Target, a dienelactone hydrolase domain-containing protein (possibly a single domain of it): MVEEGIDVVLDRMAGDWQACVDALAGVGVTDGDNLAYLGMSMGTRFGLPLTAALGDRLRCAVLGKFGLCQAPALPSGLAAPERVASDAGRTTAPVLFHVQWDDELFSRDGQLALFDAFGSKEKVLLGFPGRHGENQDAAVDLWRDFVCRHLAAG

Starting binder, a 90-residue minibinder: SNSFGDNYIREILFKLFDKSELKEEERREEQREITEEIFSLLNIKIVKKEIKDEGKEAEYELIYKNGQKLRARAKFKENEILGEIRPIKN

In silico complex, binder last:
């Protein structure tokens, strides 16, 4: 594979993950339908193809610290706002989306535009003050509570 | 679809960090400005606003970019904004 676009790599990753989930369900380790995804920043970028592909198998997703507008100073061939928006639109699981209000890598309007693009019936917007790299234990607790709530409902 | 139909915001939770030096009135004004900026960033226009409970709450009648009517309620607590946006049934 001499040259591959980021979209081809992301599709392959999502397919591999689905194959792993199917194999585990086949041997009875999981039912294959009680899944949650959690990933921030690049975890959102790489997670979106998976959350889109899993469909109704996914009970919820916790995503964020990412958006449709990237700071010009970032050296990135990973920017693909059309693919990001498309994957968000194909994601139907309940989503909690975490916004850093003063994020210097992903503009406020880009973060909210991504949130708006999700096709989910339930969307929760969680906002914290601060820059991209700032972490708050209170946010992690809320992420965990969201996941636990949606897995327990299954 | 670009409708706000079944795709609605169930909660808006915004934690204000380290704002203890602000007067209560200034804090509530900042919280209201953040709430209304979120509407703008989501392509939601405010049609009507009602401030309640001595500024501790706001209720909104809204219109989404496709003309869909929404209702929102925001509560302005000491260190957080708790908001909810829901479609209005036909």
């Amino acid at each position: 594979m001499v040259e591959e676009g980021i979209d081809v790599v992301l599709d392959r990753m999502a397919g591999d993950w689905q194959a792993c989930v199917d194999a585990l369900a086949g041997v009875g380790v999981t039912d294959g339908d009680n899944l949650a995804y959690l990933g921030m920043s690049m975890g959102t970028r790489f997670g979106l193809p998976l959350t889109a592909a899993l469909g109704d198998r996914l009970r919820c997703a916790v995503l964020g610290k990412f958006g449709l507008c990237q700071a010009p100073a970032l050296p990135s061939g990973l920017a693909a706002p059309e693919r990001v928006a498309s994957d968000a639109g194909r994601t139907t699981a309940p989503v909690l989306f975490h916004v850093q209000w003063d994020d210097e890598l992903f503009s406020r309007d880009g973060q909210l535009a991504l949130f708006d693009a999700f096709g989910s019936k339930e969307k929760v917007l969680l906002g914290f003050p601060g820059r991209h790299g700032e972490n708050q234990d209170a946010a992690v607790d809320l992420w965990r509570d969201f996941v636990c709530r949606h897995l327990a409902a299954g | 679809s670009n409708s706000f139909g079944d795709n609605y915001i169930r909660e808006i939770l915004f934690k204000l960090f380290d704002k203890s030096e602000l007067k209560e009135e200034e804090r509530r004004e900042e919280q209201r400005e953040i709430t209304e900026e979120i509407f703008s960033l989501l392509n939601i226009k405010i049609v009507k606003k009602e401030i309640k409970d001595e500024g501790k709450e706001a209720e909104y009648e809204l219109i989404y970019k496709n003309g869909q009517k929404l209702r929102a309620r925001a509560k302005f607590k000491e260190n957080e904004i708790l908001g909810e946006i829901r479609p209005i049934k036909n």

The site centers on a target strand running from Glu122 to Phe128. Around it lie a helix bearing Arg108, Asp109, Leu112, Phe115 and Asp116, and loops bearing Trp101, Lys121 and Pro129. Residues numbered above 100 belong to the target, and all others to the binder. All structures and binding effects described here are computed predictions, and none has been measured.

The starting binder lays its first strand along the target strand, with Ile9 against Phe115. Its first helix covers Trp101, Leu112 and Leu125 with Ile34, Ile38, Leu41 and Leu42. Glu37 forms a salt bridge with Arg108, while Tyr64 and Lys65 engage Asp116. Each variant is made from, and compared with, the working design, meaning the best design so far.

Variant 1 combines Glu11Leu, Ile38Leu and Lys65Phe and is predicted to be strongly deleterious. No reliable binding pose emerges, so new contacts cannot be assessed. Glu11 had only grazed the target strand, whereas Ile38 had rested on Trp101 and Leu125 and Lys65 had paired with Asp116. Phenylalanine cannot make that salt bridge, which may contribute.

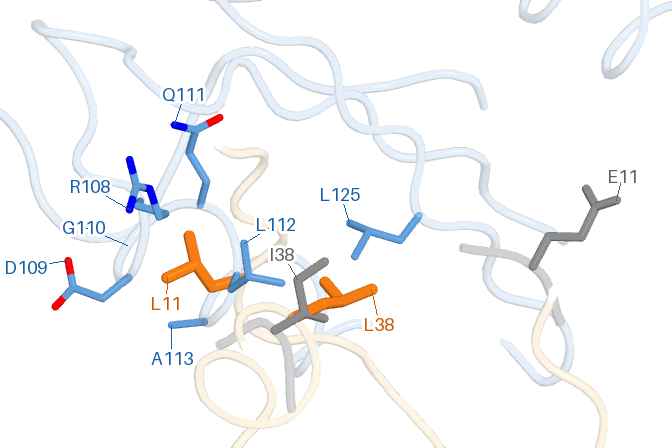
Glu11Leu and Ile38Leu, overlaid on the earlier pose near Leu112 and Leu125, with old side chains gray, new ones orange and target residues blue. Dashes in these pictures mark polar contacts in a single prediction; the text follows the consensus of the predictions, so the two can differ.

Variant 2, with Asn7Arg, Glu11Phe and Arg32Met, is predicted to be beneficial. Phe11 packs against Leu125, giving that hydrophobic side chain a better-matched partner than glutamate. Arg7 leans on Lys121, despite the like charge of nearby Lys123, and Met32 has no lasting target contact. Tyr8 and Arg10 gain backbone hydrogen bonds to Lys121 and Leu125, and Asp6 gains a salt bridge with Lys121, although Glu37 leaves Trp101. Better strand pairing plausibly underlies the gain. The working design takes on all three mutations.

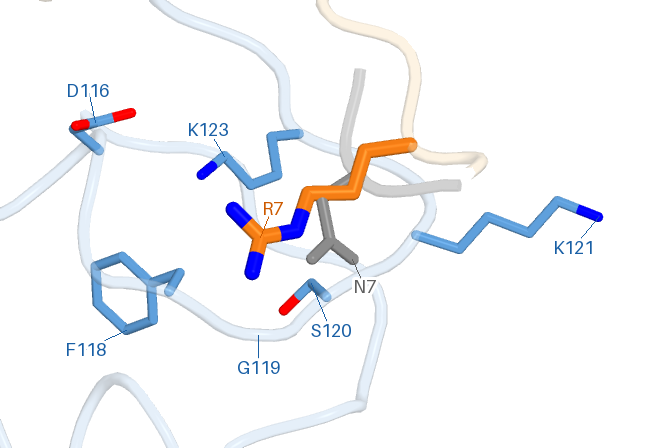
Asn7Arg beside target residues Phe118 to Lys121 and Lys123.

In variant 3, Leu13His, Glu37Tyr and Lys65His are predicted to be deleterious. His13 and Tyr37 both reach Trp101, but Leu16 and Ile34 lose their hold on it. The helix also gives up its salt bridge with Arg108, and His65 fails to maintain the one with Asp116. The new ring contacts seem a poor exchange for these charge pairs.

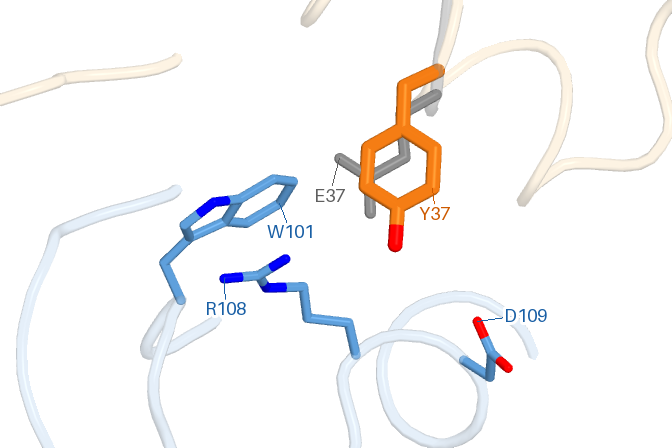
Glu37Tyr with target Trp101, Arg108 and Asp109.

Variant 4 introduces Arg10Lys, Phe11Ile and Lys15Leu, a set predicted to be deleterious. Lys10 preserves the strand's backbone bonds and adds contact with Val124, and Leu15 settles against Pro129. Ile11, however, scarcely reaches Leu125. Losing the aromatic ring's coverage may outweigh the added contacts.

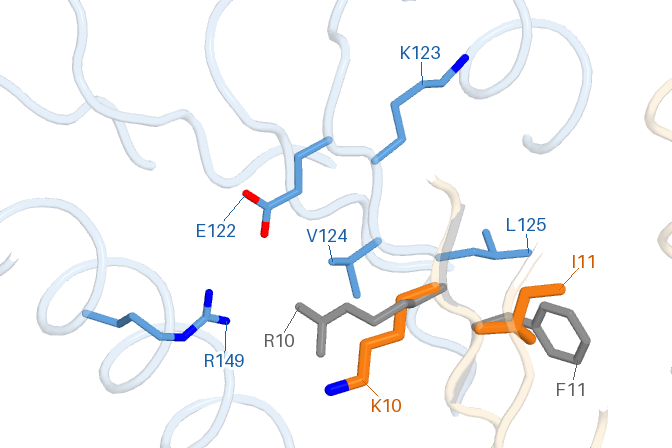
Arg10Lys and Phe11Ile along target residues Glu122 to Leu125, with Arg149.

For variant 5, carrying Phe11Glu, Leu13Arg and Leu42Phe, the predicted effect is strongly deleterious. Phe42 adds Phe115 to the Leu112 and Asp116 contacts of leucine, but the strand pairing rearranges. Glu11 and Arg13 now bond to the Leu125 backbone in place of Arg10 and Ile12, and the ring that covered Leu125 is gone. This altered alignment probably suits the site less well.

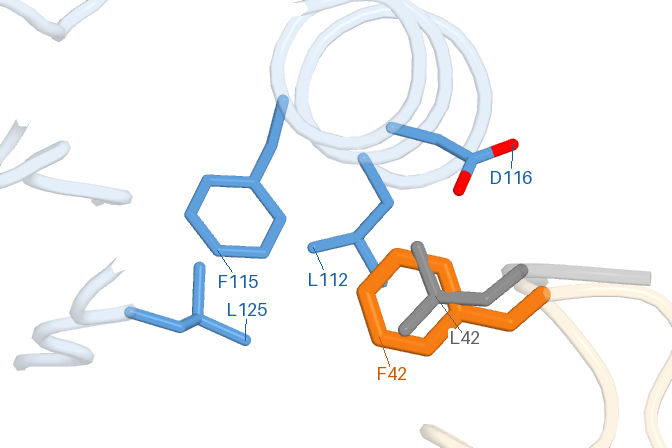
Leu42Phe among target Leu112, Phe115, Asp116 and Leu125.

Arg10Glu, Ile38Tyr and Leu42Arg make up variant 6, which is predicted to be strongly deleterious. Glu10 keeps the backbone bonds and removes a like charge near Arg149, while Arg42 gains a salt bridge with Asp109. Tyr38 trades Trp101 for Leu112, however, and Ile34 also leaves Trp101. Bulkier, more polar side chains may unseat the helix despite the improved charge pairing.

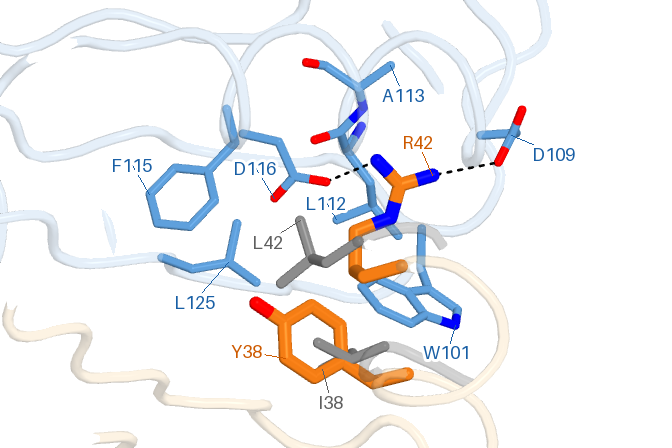
Leu42Arg and Ile38Tyr facing target Trp101, Asp109, Leu112 and Asp116.

Variant 7 joins Leu13Asp, Phe14Ile and Leu42Phe, and is predicted to be strongly deleterious, with no dependable pose. Leu13 had made little contact, but Phe14 had lain against Phe128 and Leu42 against Leu112. Aspartate favors strands poorly, and isoleucine lacks the ring that met Phe128, so either could weaken this end of the binder strand.

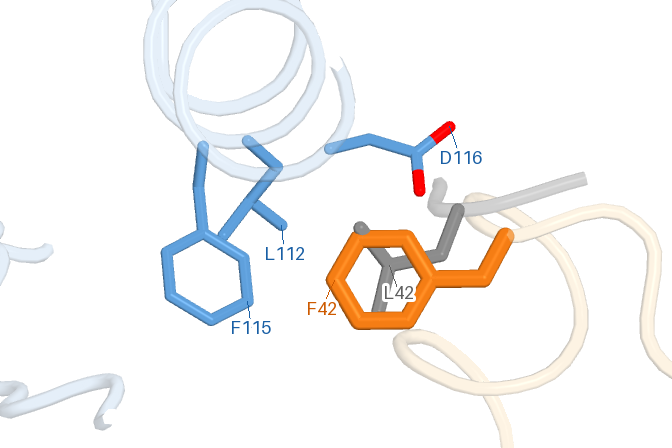
Leu42Phe with target Leu112, Phe115 and Asp116.

With Leu16Met, Leu42Val and Tyr64His, variant 8 is predicted to be deleterious. Val42 retains the partners of leucine, and His64 still hydrogen-bonds to Asp116, though it no longer packs against it. The clearest loss is at position 16, where flexible methionine does not maintain leucine's contacts with Trp101, Phe128 and Pro129. Asp6 also releases Lys121.

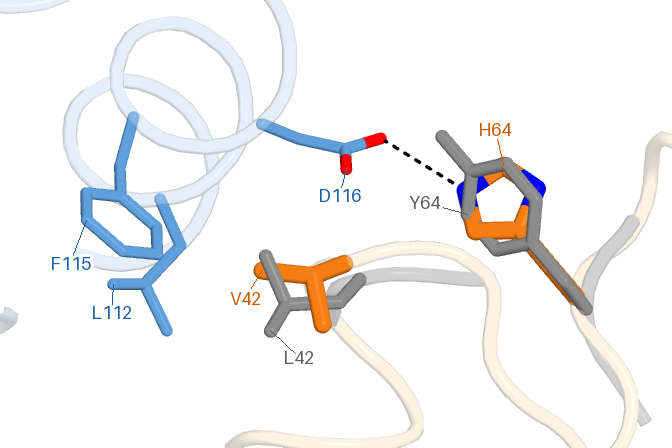
Leu42Val and Tyr64His near target Leu112, Phe115 and Asp116.

Variant 9 carries Arg7Trp, Tyr8Leu and Ile12Pro, together predicted to be deleterious. The binder slides along the target strand. Leu8 bonds to the backbone of Lys123 and Leu125, where Tyr8 had paired with Lys121 and Lys123, and Pro12 meets Phe128, where Ile12 had met Leu126. Trp7 takes over Phe115 from Ile9, suggesting that its large ring helps draw the strand out of register.

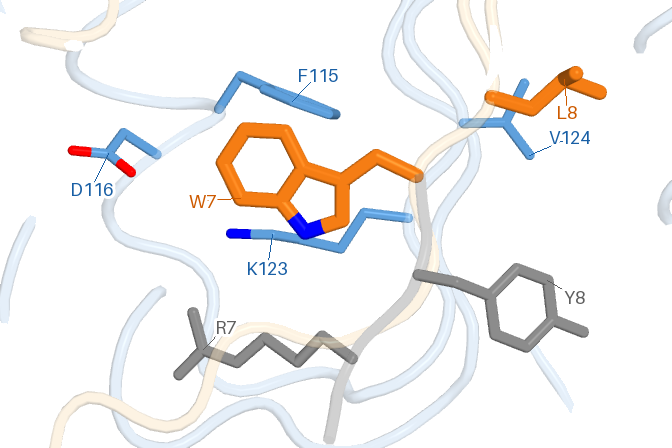
Arg7Trp and Tyr8Leu near target Phe115, Lys123 and Val124, with the old binder overlaid on the new pose.

In variant 10, Tyr8Asn, Leu16Ala and Tyr64Phe are predicted to be strongly deleterious. Asn8 keeps its backbone bonds but loses contact with Glu122. Ala16 touches only Pro129, no longer reaching Trp101 or Phe128. Phe64 lacks the hydroxyl that bonded to Asp116 and makes no sustained contact. Each mutation removes something, and their shares of the loss cannot be separated.

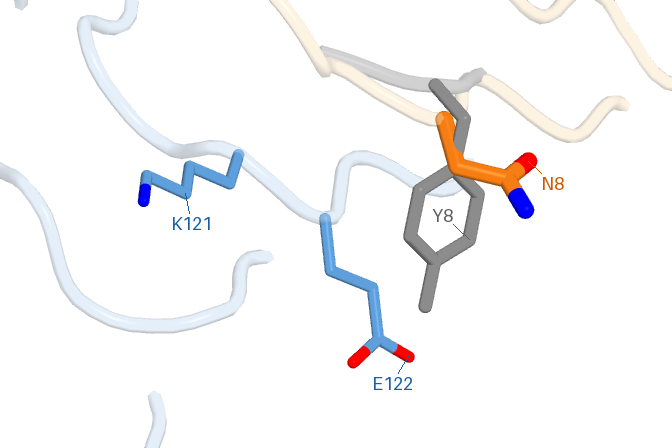
Tyr8Asn beside target Lys121 and Glu122.

Variant 11 combines Ile9Ala, Leu16Phe and Ile38Leu and is predicted to be neutral. Ala9 still touches Phe115, and Phe16 keeps leucine's partners while adding Gly127. Leu38 holds Trp101 and exchanges Leu125 for Leu112, and Leu41 replaces Ile34 on Trp101. These positions appear to tolerate some nonpolar substitution, so Ile38Leu alone is unlikely to explain variant 1. The working design is unchanged.

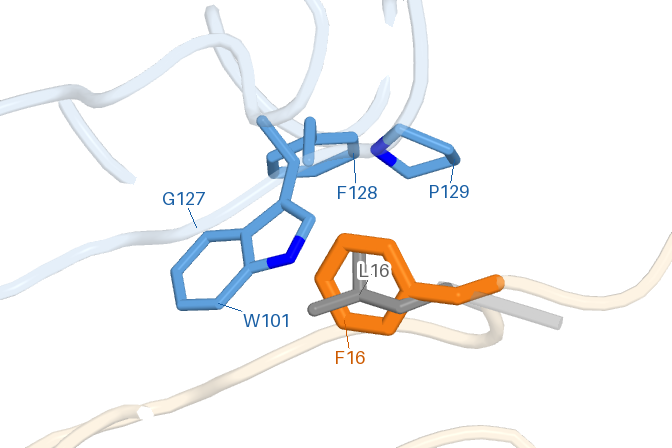
Leu16Phe among target Trp101, Gly127, Phe128 and Pro129.

Ser3Asp, Ile12Pro and Ile44Met make up variant 12, which is predicted to be beneficial. Positions 3 and 44 have no lasting target contact before or after. Proline lacks an amide hydrogen, and the backbone bond from position 12 to Leu125 is lost, but the bond to Gly127 remains and the ring covers Val124 as well as Leu126. Ile38 gains Leu112, Leu42 gains Phe115, and Asn43 hydrogen-bonds to Asp116. Unlike in variant 9, the register holds, so the value of proline appears to depend on its context. All three mutations enter the working design.

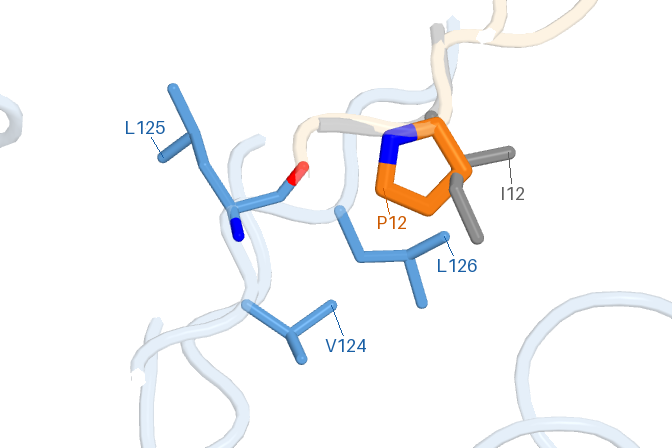
Ile12Pro against target Val124, Leu125 and Leu126.

For variant 13, with Phe14Leu, Leu41His and Leu42Val, the predicted effect is deleterious. Leu14 keeps Phe128 but loses Leu126 and Leu142, which the larger ring had reached. His41 gains a hydrogen bond to Asp109 while leaving Arg108, and Val42 withdraws from Leu112 and Phe115. Thinner hydrophobic packing on both strand and helix is the likely cost.

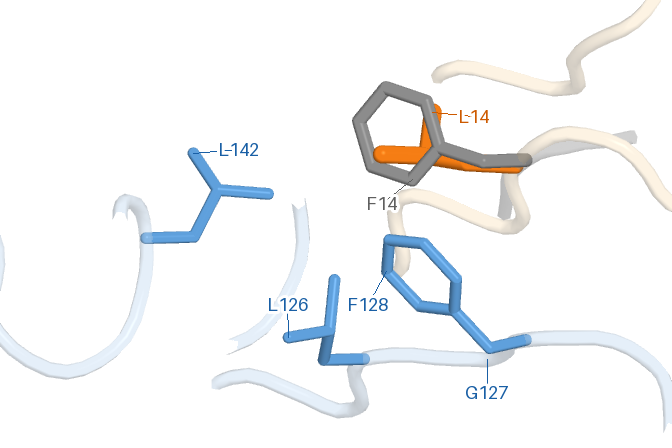
Phe14Leu with target Leu126, Gly127, Phe128 and Leu142.

Variant 14 introduces Arg7Phe, Leu13Lys and Ile34Leu, a set predicted to be strongly deleterious. The binder cannot be placed with confidence. In the working design, Arg7 hydrogen-bonds to the Phe118 backbone, which a phenylalanine side chain cannot do. Lys13 adds charge near a nonpolar stretch, and Leu34 reshapes a contact with Trp101. Any of these could contribute.

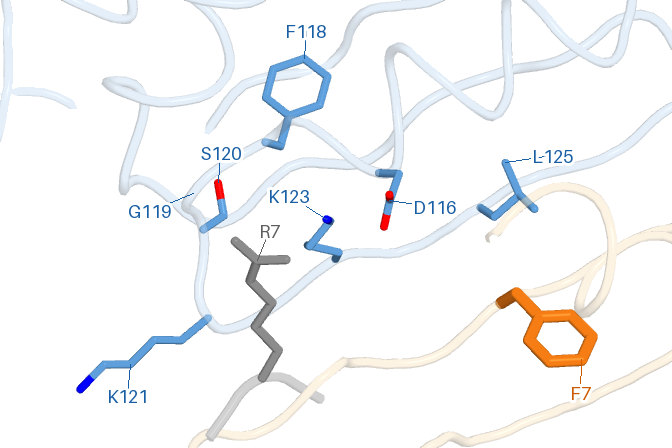
Arg7Phe, overlaid on the earlier pose near target Phe118, Lys121 and Lys123.

Variant 15, with Arg7Glu, Arg10Trp and Phe14Ala, is predicted to be strongly deleterious. All three new residues merely brush the target. Arg7's bond to Phe118 disappears, as do the backbone bonds from positions 8, 10 and 14 to Lys121, Lys123 and Leu125, and Gly127. Ala14 also vacates the Leu126, Phe128 and Leu142 patch. The strand seems to peel away, even though two like-charge approaches are removed.

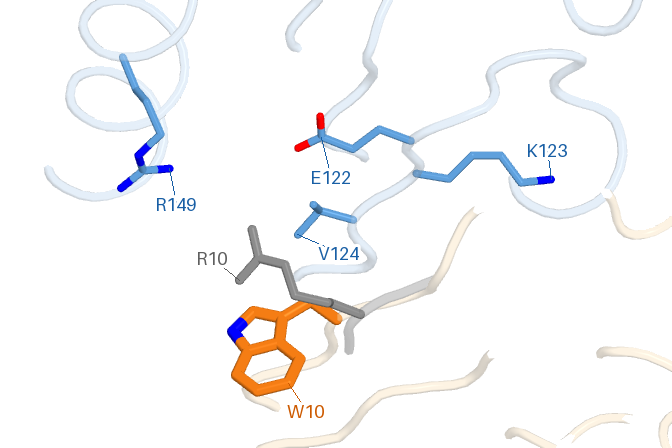
Arg10Trp near target Glu122, Lys123, Val124 and Arg149.

In variant 16, Ile9Asp, Ile34Leu and Glu37Asp are predicted to be strongly deleterious, leaving no credible pose. Asp9 puts a carboxylate where isoleucine met Phe115, probably a harsher change than the alanine tolerated earlier. The shorter Asp37 may fall short of Arg108, and Leu34 again alters a side chain that rested on Trp101.

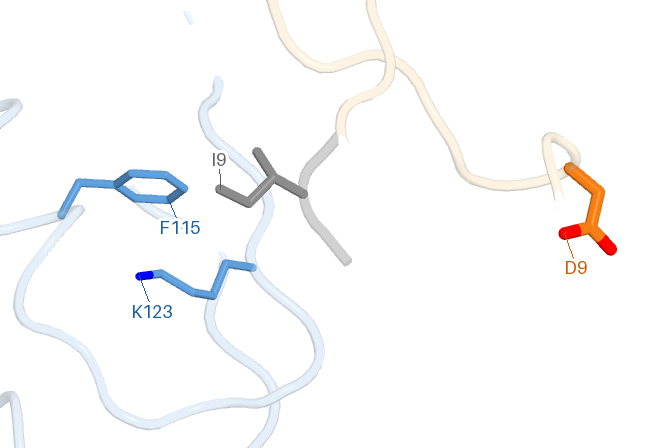
Ile9Asp, overlaid on the earlier pose beside target Phe115 and Lys123.

With Pro12Asn, Leu13His and Leu42Glu, variant 17 is predicted to be strongly deleterious. Its placement on the target is uncertain. Polar side chains replace the proline that covered Val124 and Leu126 and the lightly engaged Leu13. Glu42 would bring negative charge to the Leu112 and Phe115 surface, next to the already acidic Asp116.

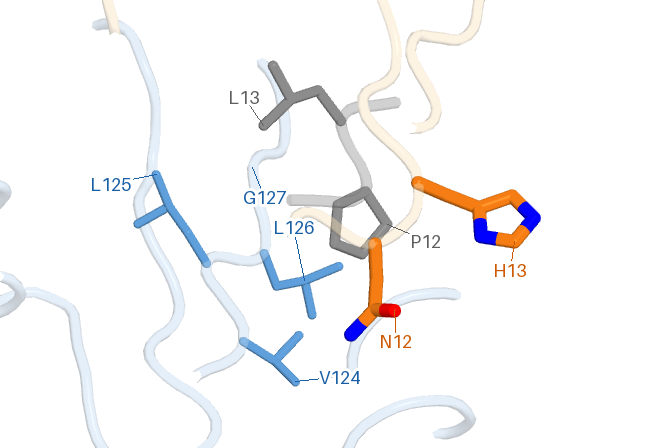
Pro12Asn and Leu13His, overlaid on the earlier pose along target Val124 to Gly127.

Variant 18 joins Ile34Ser, Ile38Tyr and Asn43Gln and is predicted to be strongly deleterious, with no well-defined pose. Serine offers little to replace isoleucine on Trp101, and tyrosine may fit poorly where Ile38 met Trp101, Leu112 and Leu125. The longer Gln43 could also disturb the hydrogen bond to Asp116.

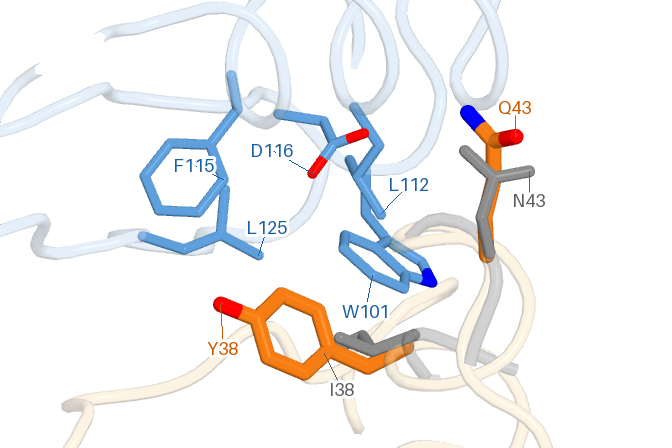
Ile38Tyr and Asn43Gln, overlaid on the earlier pose near target Trp101, Leu112, Asp116 and Leu125.

The best design overall is variant 12, which carries Ser3Asp, Asn7Arg, Glu11Phe, Ile12Pro, Arg32Met and Ile44Met. It is predicted to improve on the starting binder, and its interface is modelled with confidence.

Final sequence: SNDFGDRYIRFPLFKLFDKSELKEEERREEQMEITEEIFSLLNMKIVKKEIKDEGKEAEYELIYKNGQKLRARAKFKENEILGEIRPIKN

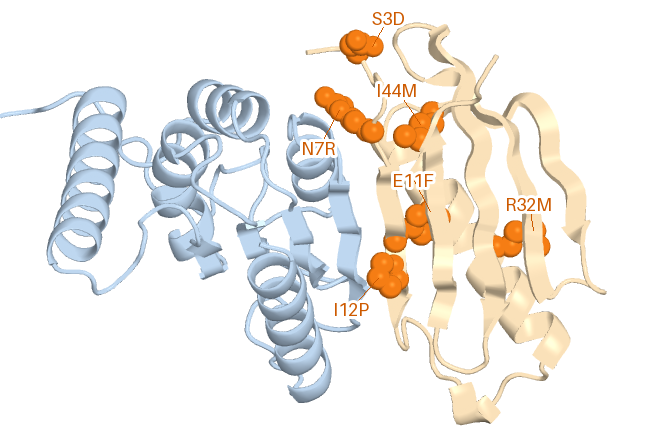
The final complex, with the target pale blue, the binder pale orange and side chains that differ from the start as orange spheres.

Because mutations always come in groups, preferences at single positions are inferences. The predictions favor a binder strand held in register by backbone bonds from positions 8, 10, 12 and 14 to target Lys121 through Gly127. Its side chains should cover the hydrophobic surface: a nonpolar residue at 9 for Phe115, aromatic rings at 11 for Leu125 and at 14 for Leu126, Phe128 and Leu142, and, in this context, proline at 12. Just beyond the strand, leucine or phenylalanine at 16 suits Trp101 and Phe128.

On the helix, the predictions favor medium-sized aliphatic residues at 34, 38, 41 and 42, spanning Trp101, Leu112, Phe115 and Leu125. Polar partners belong around this core, with Asp6 for Lys121, Arg7 for the Phe118 backbone, Glu37 for Arg108, and Asn43, Tyr64 and Lys65 for Asp116. They disfavor charge at 9 or 42, smaller side chains at 11 or 14, tyrosine at 38, and polar replacements for Leu13, although its slight contact does not explain that last pattern. New salt bridges or hydrogen bonds are not expected to compensate for lost hydrophobic packing or disrupted strand pairing.